The binder covers a mixed surface on a type II toxin-antitoxin system toxin of the RelE/ParE family, from Sphaerotilaceae. Strands carrying both charged and hydrophobic side chains form most of the site, together with loops and a stretch of helix. The binder is an antibody Fv, numbered sequentially along each chain.

Target: MKLSSLQIEPEPLTALTVEAGKLLAAGKFSDLAERLGYAVALGRNPATAIQEDLRSSLAELGDTQLDYGAEPATRVKYFKPNDNNLYAVVECVLATTGGHGVLIELVVFGGGNEFHATLEQVSAAA

Starting design: VH: QVQLQQSGAELVKPGASVKLSCKASGYNFLRGRLQWVKQRPGQGLEWIGEIRMRYGYANYNQKFKGKATLTVDTSSSTAYMQLSSLTSEDSAVYYCANLRGIRNYWGQGTTLTVSS VL: DVVMTQTPLSLPVSLGDQASISCRSSQSDDENNDYTYFHWYLQKPGQSPKLLIYKVSSRASGVPDRFSGSGSGTDFTLKISRVEAEDLGVYFCSQDGFMASTFGGGTKLEIK

Folding the sequences together gives this model.
Amino acid sequence: MKLSSLQIEPEPLTALTVEAGKLLAAGKFSDLAERLGYAVALGRNPATAIQEDLRSSLAELGDTQLDYGAEPATRVKYFKPNDNNLYAVVECVLATTGGHGVLIELVVFGGGNEFHATLEQVSAAA
Amino acid sequence: QVQLQQSGAELVKPGASVKLSCKASGYNFLRGRLQWVKQRPGQGLEWIGEIRMRYGYANYNQKFKGKATLTVDTSSSTAYMQLSSLTSEDSAVYYCANLRGIRNYWGQGTTLTVSS
Amino acid sequence: DVVMTQTPLSLPVSLGDQASISCRSSQSDDENNDYTYFHWYLQKPGQSPKLLIYKVSSRASGVPDRFSGSGSGTDFTLKISRVEAEDLGVYFCSQDGFMASTFGGGTKLEIK
Repeated sequence: MKLSSLQIEPEPLTALTVEAGKLLAAGKFSDLAERLGYAVALGRNPATAIQEDLRSSLAELGDTQLDYGAEPATRVKYFKPNDNNLYAVVECVLATTGGHGVLIELVVFGGGNEFHATLEQVSAAA
Repeated sequence: QVQLQQSGAELVKPGASVKLSCKASGYNFLRGRLQWVKQRPGQGLEWIGEIRMRYGYANYNQKFKGKATLTVDTSSSTAYMQLSSLTSEDSAVYYCANLRGIRNYWGQGTTLTVSS
Repeated sequence: DVVMTQTPLSLPVSLGDQASISCRSSQSDDENNDYTYFHWYLQKPGQSPKLLIYKVSSRASGVPDRFSGSGSGTDFTLKISRVEAEDLGVYFCSQDGFMASTFGGGTKLEIK
């Protein structure tokens, strides 16, 4: 997803990542994949990979679904200058109905006025 | 089976540097973060830092900035930790570990002895 | 910097006793708006540490129900209802934030 220089601030990035979490919790895997991709699909179809990684994460936790009613925990980090054009990451833990968490990460690449966000992580949080 | 295989014991002199390795198998190396932990004899565990395997981006405990350098070789699924300007305080067992999941994985540890 | 303080440092017991280990964090995860998980590890002699309790109170796979974890904020407790010989070793608490991880100094559970 292409981002403007105004959309790389903490509040817009947090809002985007929370929206990604809502799509995930609603089972809208194709919509999520079309919007943000899935950088760790690793040869799988991106929407299928998101679904599989969520199912595997919930199974590891002993849970069946995400909890829409809980406020997610978020954190924005900005990378120091680096050779991979990594700009920022938003770490977001989505509550499960069993009282556990699923970590999602949104990674932002770029510099100047051109930035891109991608979904990179769906895993059981410890 | 997930395995973290660490390099063998090291005996080095003060002032030298050493590079310890941790080879991962049995899971997708690129999805993970790998942590390094120090344990001096009879003492607790100290978190040194973590590295994002996909990017080679490292995050350090402030105490170890300038002492430890974390790197990866993605083609060999191997993480490295270099310790510089060694002193007797660096004598310890060093673990690599994957601590971010409920299936917590530890290497077997590498003993470093710094002796004049 | 987060500091994890464990008490006691050494806990001598007889087999069948109840044991209680405390851990205090210098910072609540709520204060920093960070999402932090609190865990307990057991390290037996000559072994790497192993996860015992994760997310305050959840037992890791294969951990007997005589182990229980509790707490919130900055104060956490591990209890063993009836100590068995295989429970002996060093127990570590851990706070695992998105920024950094921190370990306690350890509590040695040993036969008196």

All structures and outcomes here come from prediction, with no affinity measured. Each variant is compared with the parent sequence, the best design up to that point. Residues without a heavy-chain or light-chain label belong to the target.

## Variant 1

We begin with heavy-chain R33L + R100M and light-chain Y37F. Heavy-chain R33 forms salt bridges with E91 and E105, heavy-chain R100 grazes A124 to A126, and light-chain Y37 brushes V93 and A126.

The variant is predicted to bind worse and has no reliable pose. Removing positive charge near an acidic patch may hurt, but no single replacement can be blamed.

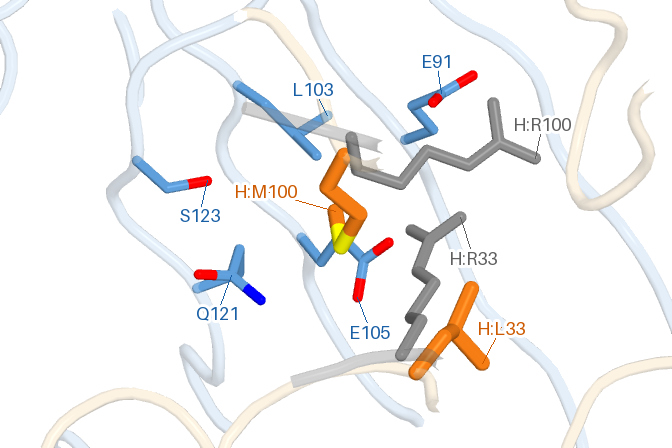
Heavy-chain R33L + R100M near E91, E105 and Q121, with old side chains gray, new ones orange and target residues blue. In every panel, a dashed line is a polar contact in that particular model; only those that persist from model to model count as bonds in the text.

## Variant 2

Next comes heavy-chain Y57F + G101S. The tyrosine rests against F79 and L86, while the glycine just reaches A124 and A126.

Computed binding goes down. With the complex too uncertain to interpret, the contacts offer no explanation.

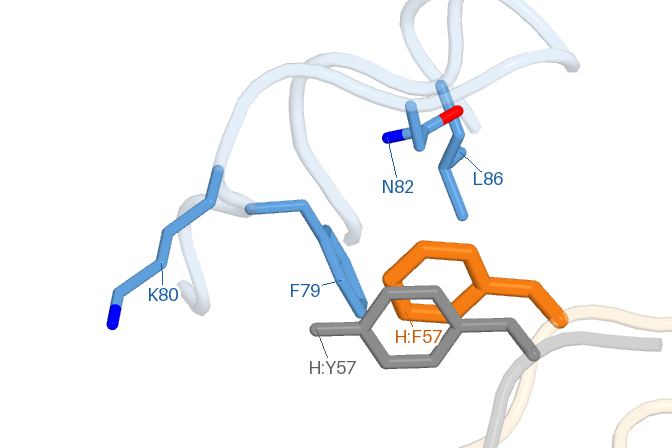
Heavy-chain Y57F beside F79, N82 and L86.

## Variant 3

Heavy-chain N28S + R31K alters CDR-H1. The asparagine lies against L42, and the arginine contacts V40 and pairs with D53.

Predicted binding stays about the same. Serine only skims L42. Lysine loses V40 and approaches the like-charged R44, but keeps the D53 salt bridge, which may be enough.

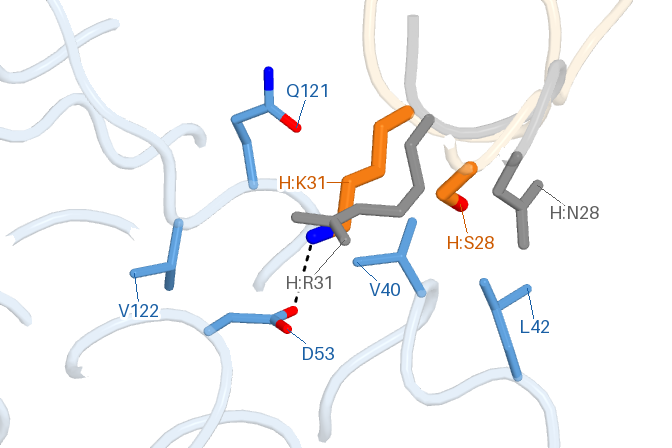
Heavy-chain N28S + R31K near V40, L42 and D53.

## Variant 4

This variant combines heavy-chain R31T + Y57G with light-chain S58N. The arginine touches V40 and D53, the tyrosine covers F79 and L86, and the serine has no lasting contact.

It is predicted to bind worse, and its placement is uncertain. Both heavy-chain replacements remove large contacting side chains, so lost coverage is a plausible cause.

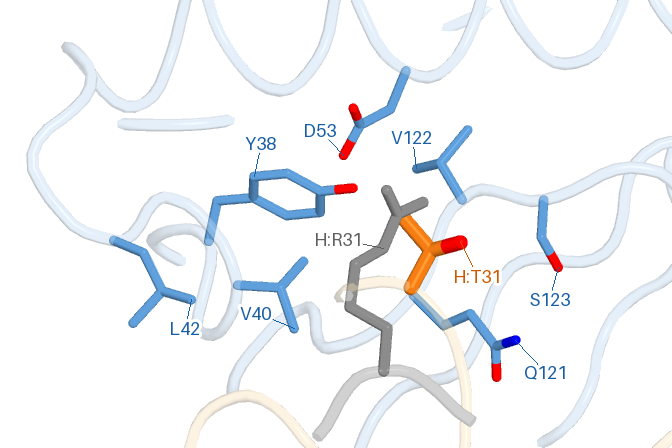
Heavy-chain R31T near V40, D53 and S123.

## Variant 5

Here heavy-chain Y55R accompanies light-chain H39M. The tyrosine contacts L86 and F109 and hydrogen-bonds to E120, while the histidine grazes A126.

Computed binding hardly moves. Arginine gives up L86 but keeps F109 and forms a salt bridge with E120, perhaps an even trade. The methionine makes no regular contact.

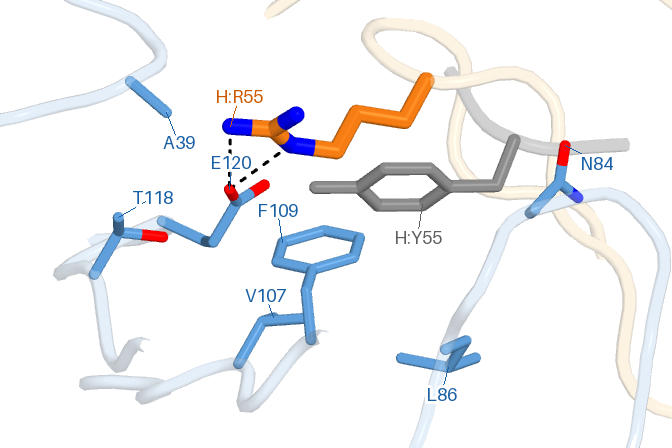
Heavy-chain Y55R among L86, F109 and E120.

## Variant 6

The replacements are heavy-chain R33L + Y55F + N59Q. In the parent sequence, the arginine pairs with E91 and E105, the tyrosine meets L86, F109 and E120, and the asparagine brushes K77.

The prediction is essentially unchanged. Leucine loses both salt bridges. Phenylalanine lies against L86 and V107, its backbone hydrogen-bonded to N84, and glutamine reaches F79. The new packing may compensate, and heavy-chain R33L alone now looks insufficient to explain variant 1.

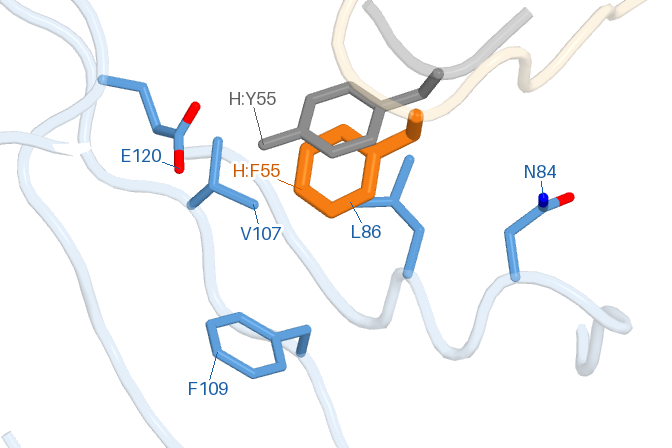
Heavy-chain Y55F near N84, L86 and V107.

## Variant 7

Heavy-chain R31W is paired with light-chain E31Y. The arginine contacts V40 and forms a salt bridge with D53, whereas the glutamate has no stable partner.

This variant is predicted to bind better and becomes the parent sequence. Tryptophan covers V40, D53 and S123, and tyrosine settles against R75. Nearby, light-chain N32 and N33 engage T74 and A73, although heavy-chain R33 loses E105. Broader coverage probably helps, but the two replacements share the credit.

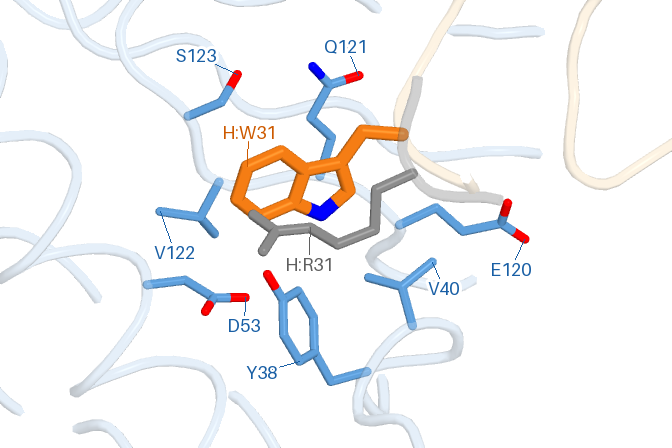
Heavy-chain R31W near V40, D53 and S123.

## Variant 8

Consider heavy-chain R52L + G101T with light-chain G97D. The arginine contacts F79 and V89 and pairs with E105. The heavy-chain glycine skims A124 to A126, and the light-chain glycine skims R75.

Computed binding holds level, so none is retained. Leucine keeps only F79, threonine remains marginal, and aspartate forms salt bridges with R75 and K77. Heavy-chain R33 regains E105, possibly covering for the missing arginine.

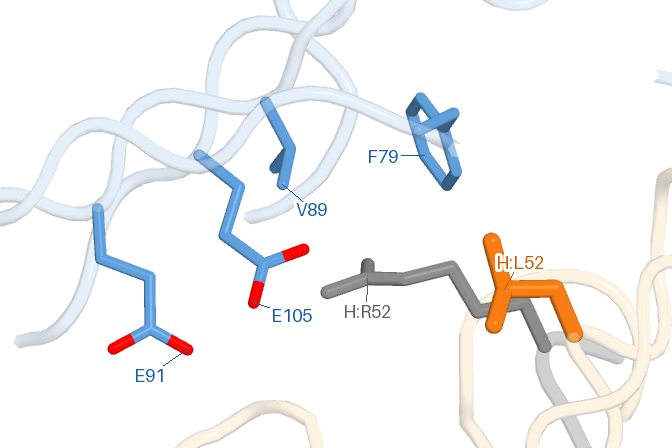
Heavy-chain R52L near F79, V89 and E105.

## Variant 9

Heavy-chain Y55I + G101N comes with light-chain Y35F. The heavy-chain tyrosine contacts L86, V107 and E120, with a backbone hydrogen bond to N84. The glycine grazes A124 to A126, and the light-chain tyrosine touches A73.

Computed binding goes up, and all three replacements enter the parent sequence. Isoleucine keeps the backbone bond and fits against N84, V107 and F109. Asparagine brushes E60 and A124, while phenylalanine meets V93. A better hydrophobic fit is a reasonable inference, though no replacement is tested alone.

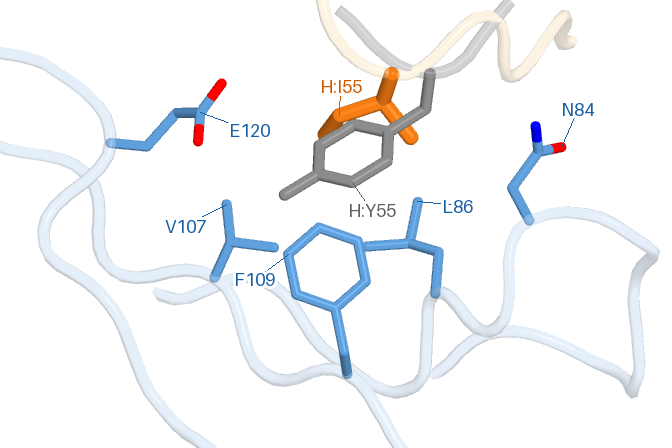
Heavy-chain Y55I near N84, V107 and F109.

## Variant 10

Now take heavy-chain G56S + R103Y. The glycine lightly contacts N84. The arginine lies along E60, forming a salt bridge and a hydrogen bond to its backbone.

The variant is predicted to bind much worse, with no trustworthy pose. Serine might strain a turn that needs glycine's flexibility, or tyrosine's rigid ring might fit poorly beside E60.

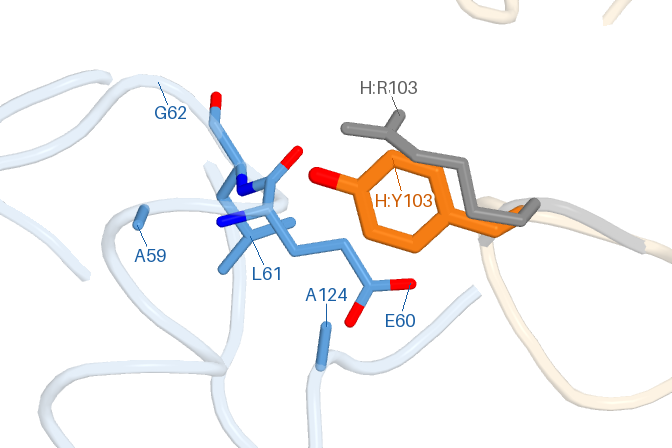
Heavy-chain R103Y near E60 and L61, with the variant laid onto the parent sequence's pose.

## Variant 11

Heavy-chain R52L + R103L + Y105L introduces three leucines. The first arginine contacts V89 and pairs with E105, the second pairs with E60, and the tyrosine grazes E60.

Little changes in predicted binding. The first leucine skims L86 and V89, the second rests on E60, and the third has no steady partner. Heavy-chain I102 gains a backbone hydrogen bond with A124. Both salt bridges seem dispensable here, so lost charge alone is unlikely to explain variant 10.

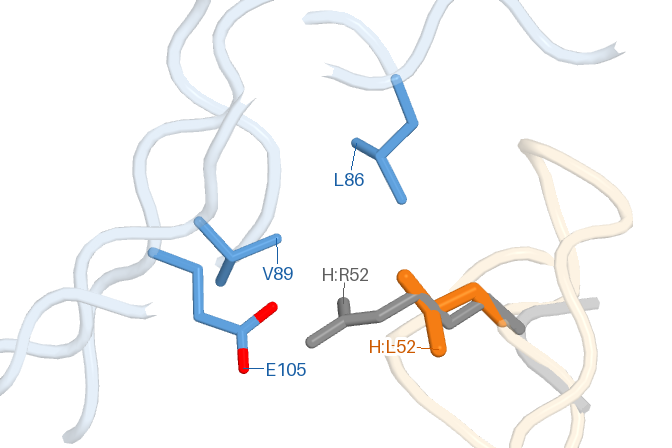
Heavy-chain R52L near L86, V89 and E105.

## Variant 12

This variant joins heavy-chain L99P to light-chain Y54H + F98I. The leucine has no regular contact, the tyrosine touches A126, and the phenylalanine spreads across R75, V76, K77, V89 and E91.

Computed binding is about equal, and the parent sequence stands. Proline brushes A126, histidine keeps it, and isoleucine retains R75, K77 and E91. That remaining packing may suffice, even though heavy-chain R33 loses its E91 salt bridge.

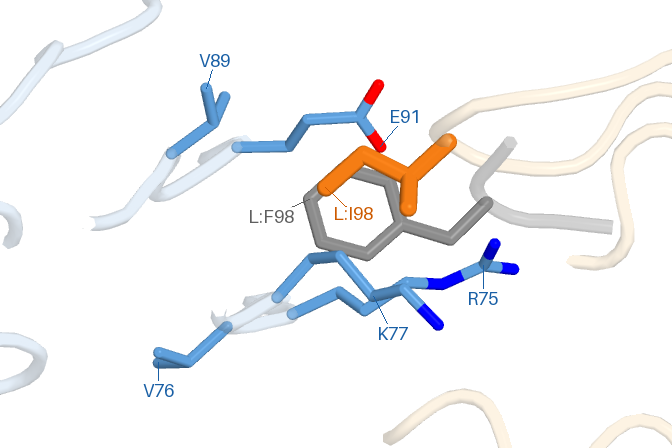
Light-chain F98I near R75, K77 and E91.

## Variant 13

Heavy-chain R52K + R100S is combined with light-chain D96G. The first arginine contacts V89 and E105, the second grazes A124 to A126, and the aspartate has no consistent target contact.

Computed binding drops sharply, and no dependable pose emerges. Since heavy-chain position 52 tolerates leucine, suspicion falls more on the other replacements, which could disturb loop shape. Heavy-chain R100 is also replaced in variant 1, though never alone.

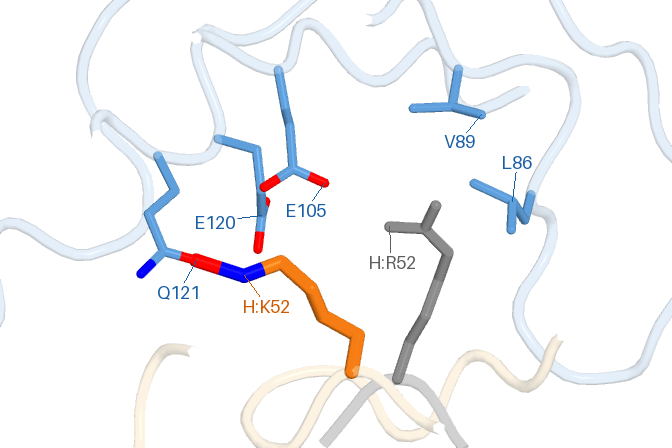
Heavy-chain R52K near V89, E105 and E120.

## Variant 14

Heavy-chain W31R + Y57F is joined by light-chain N33K. The tryptophan covers V40, D53 and S123 and hydrogen-bonds to D53. The tyrosine touches F79, N82 and L86, while the asparagine has no persistent contact.

The variant is predicted to bind better, and all three replacements are kept. The restored arginine pairs with D53 and hydrogen-bonds to S57 and the V122 backbone, while heavy-chain L30 and G32 gain backbone hydrogen bonds to Q121. Phenylalanine adds N84, and lysine remains unengaged. The richer polar network may explain the gain, suggesting that the preferred residue at heavy-chain position 31 depends on context. Heavy-chain Y57F, also present in variant 2, is evidently tolerated here.

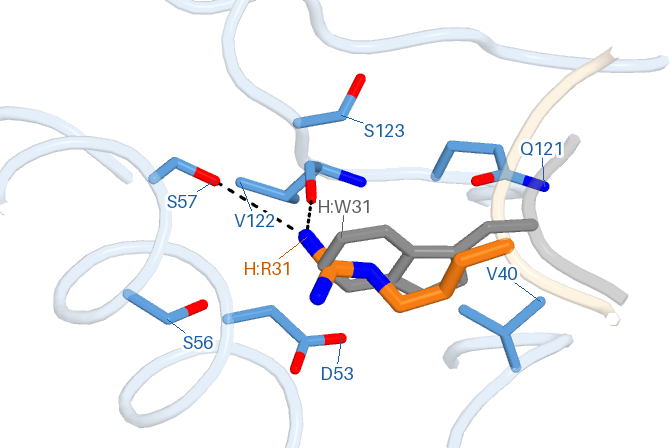
Heavy-chain W31R near D53, S57 and V122.

## The resulting design

Variant 14 is the best overall, predicted to bind far better than the start and modelled with a confident interface. It carries heavy-chain Y55I + Y57F + G101N and light-chain E31Y + N33K + Y35F.

Final design: VH: QVQLQQSGAELVKPGASVKLSCKASGYNFLRGRLQWVKQRPGQGLEWIGEIRMRIGFANYNQKFKGKATLTVDTSSSTAYMQLSSLTSEDSAVYYCANLRNIRNYWGQGTTLTVSS VL: DVVMTQTPLSLPVSLGDQASISCRSSQSDDYNKDFTYFHWYLQKPGQSPKLLIYKVSSRASGVPDRFSGSGSGTDFTLKISRVEAEDLGVYFCSQDGFMASTFGGGTKLEIK

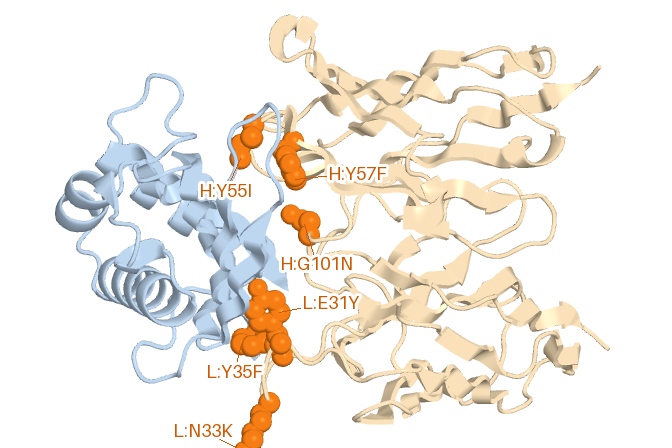
The whole final complex, with the target pale blue, the binder pale orange and side chains that differ from the start as orange spheres.

## What the predictions favor

On the heavy-chain side, the predictions favor arginines facing acidic residues: heavy-chain R31 at D53, R33 at E91 and E105, R52 at E105, R54 at E120 and R100 at E91. Some of these salt bridges can be traded away. Hydrophobic side chains suit the neighboring patches, with heavy-chain I55 on F109, F57 on F79 and L86, and I102 on L61 and A126.

On the light-chain side, aromatic rings are favored across the strands: light-chain Y31 at A73, R75 and V93, F35 at V93, A95 and H100, and F98 at R75 to K77, where isoleucine is also tolerated.

The predictions argue against shrinking heavy-chain positions 31 and 57 together, against heavy-chain G56S + R103Y, and against the combinations that remove heavy-chain R100. Because replacements come in groups, these cautions apply most firmly to the combinations tested.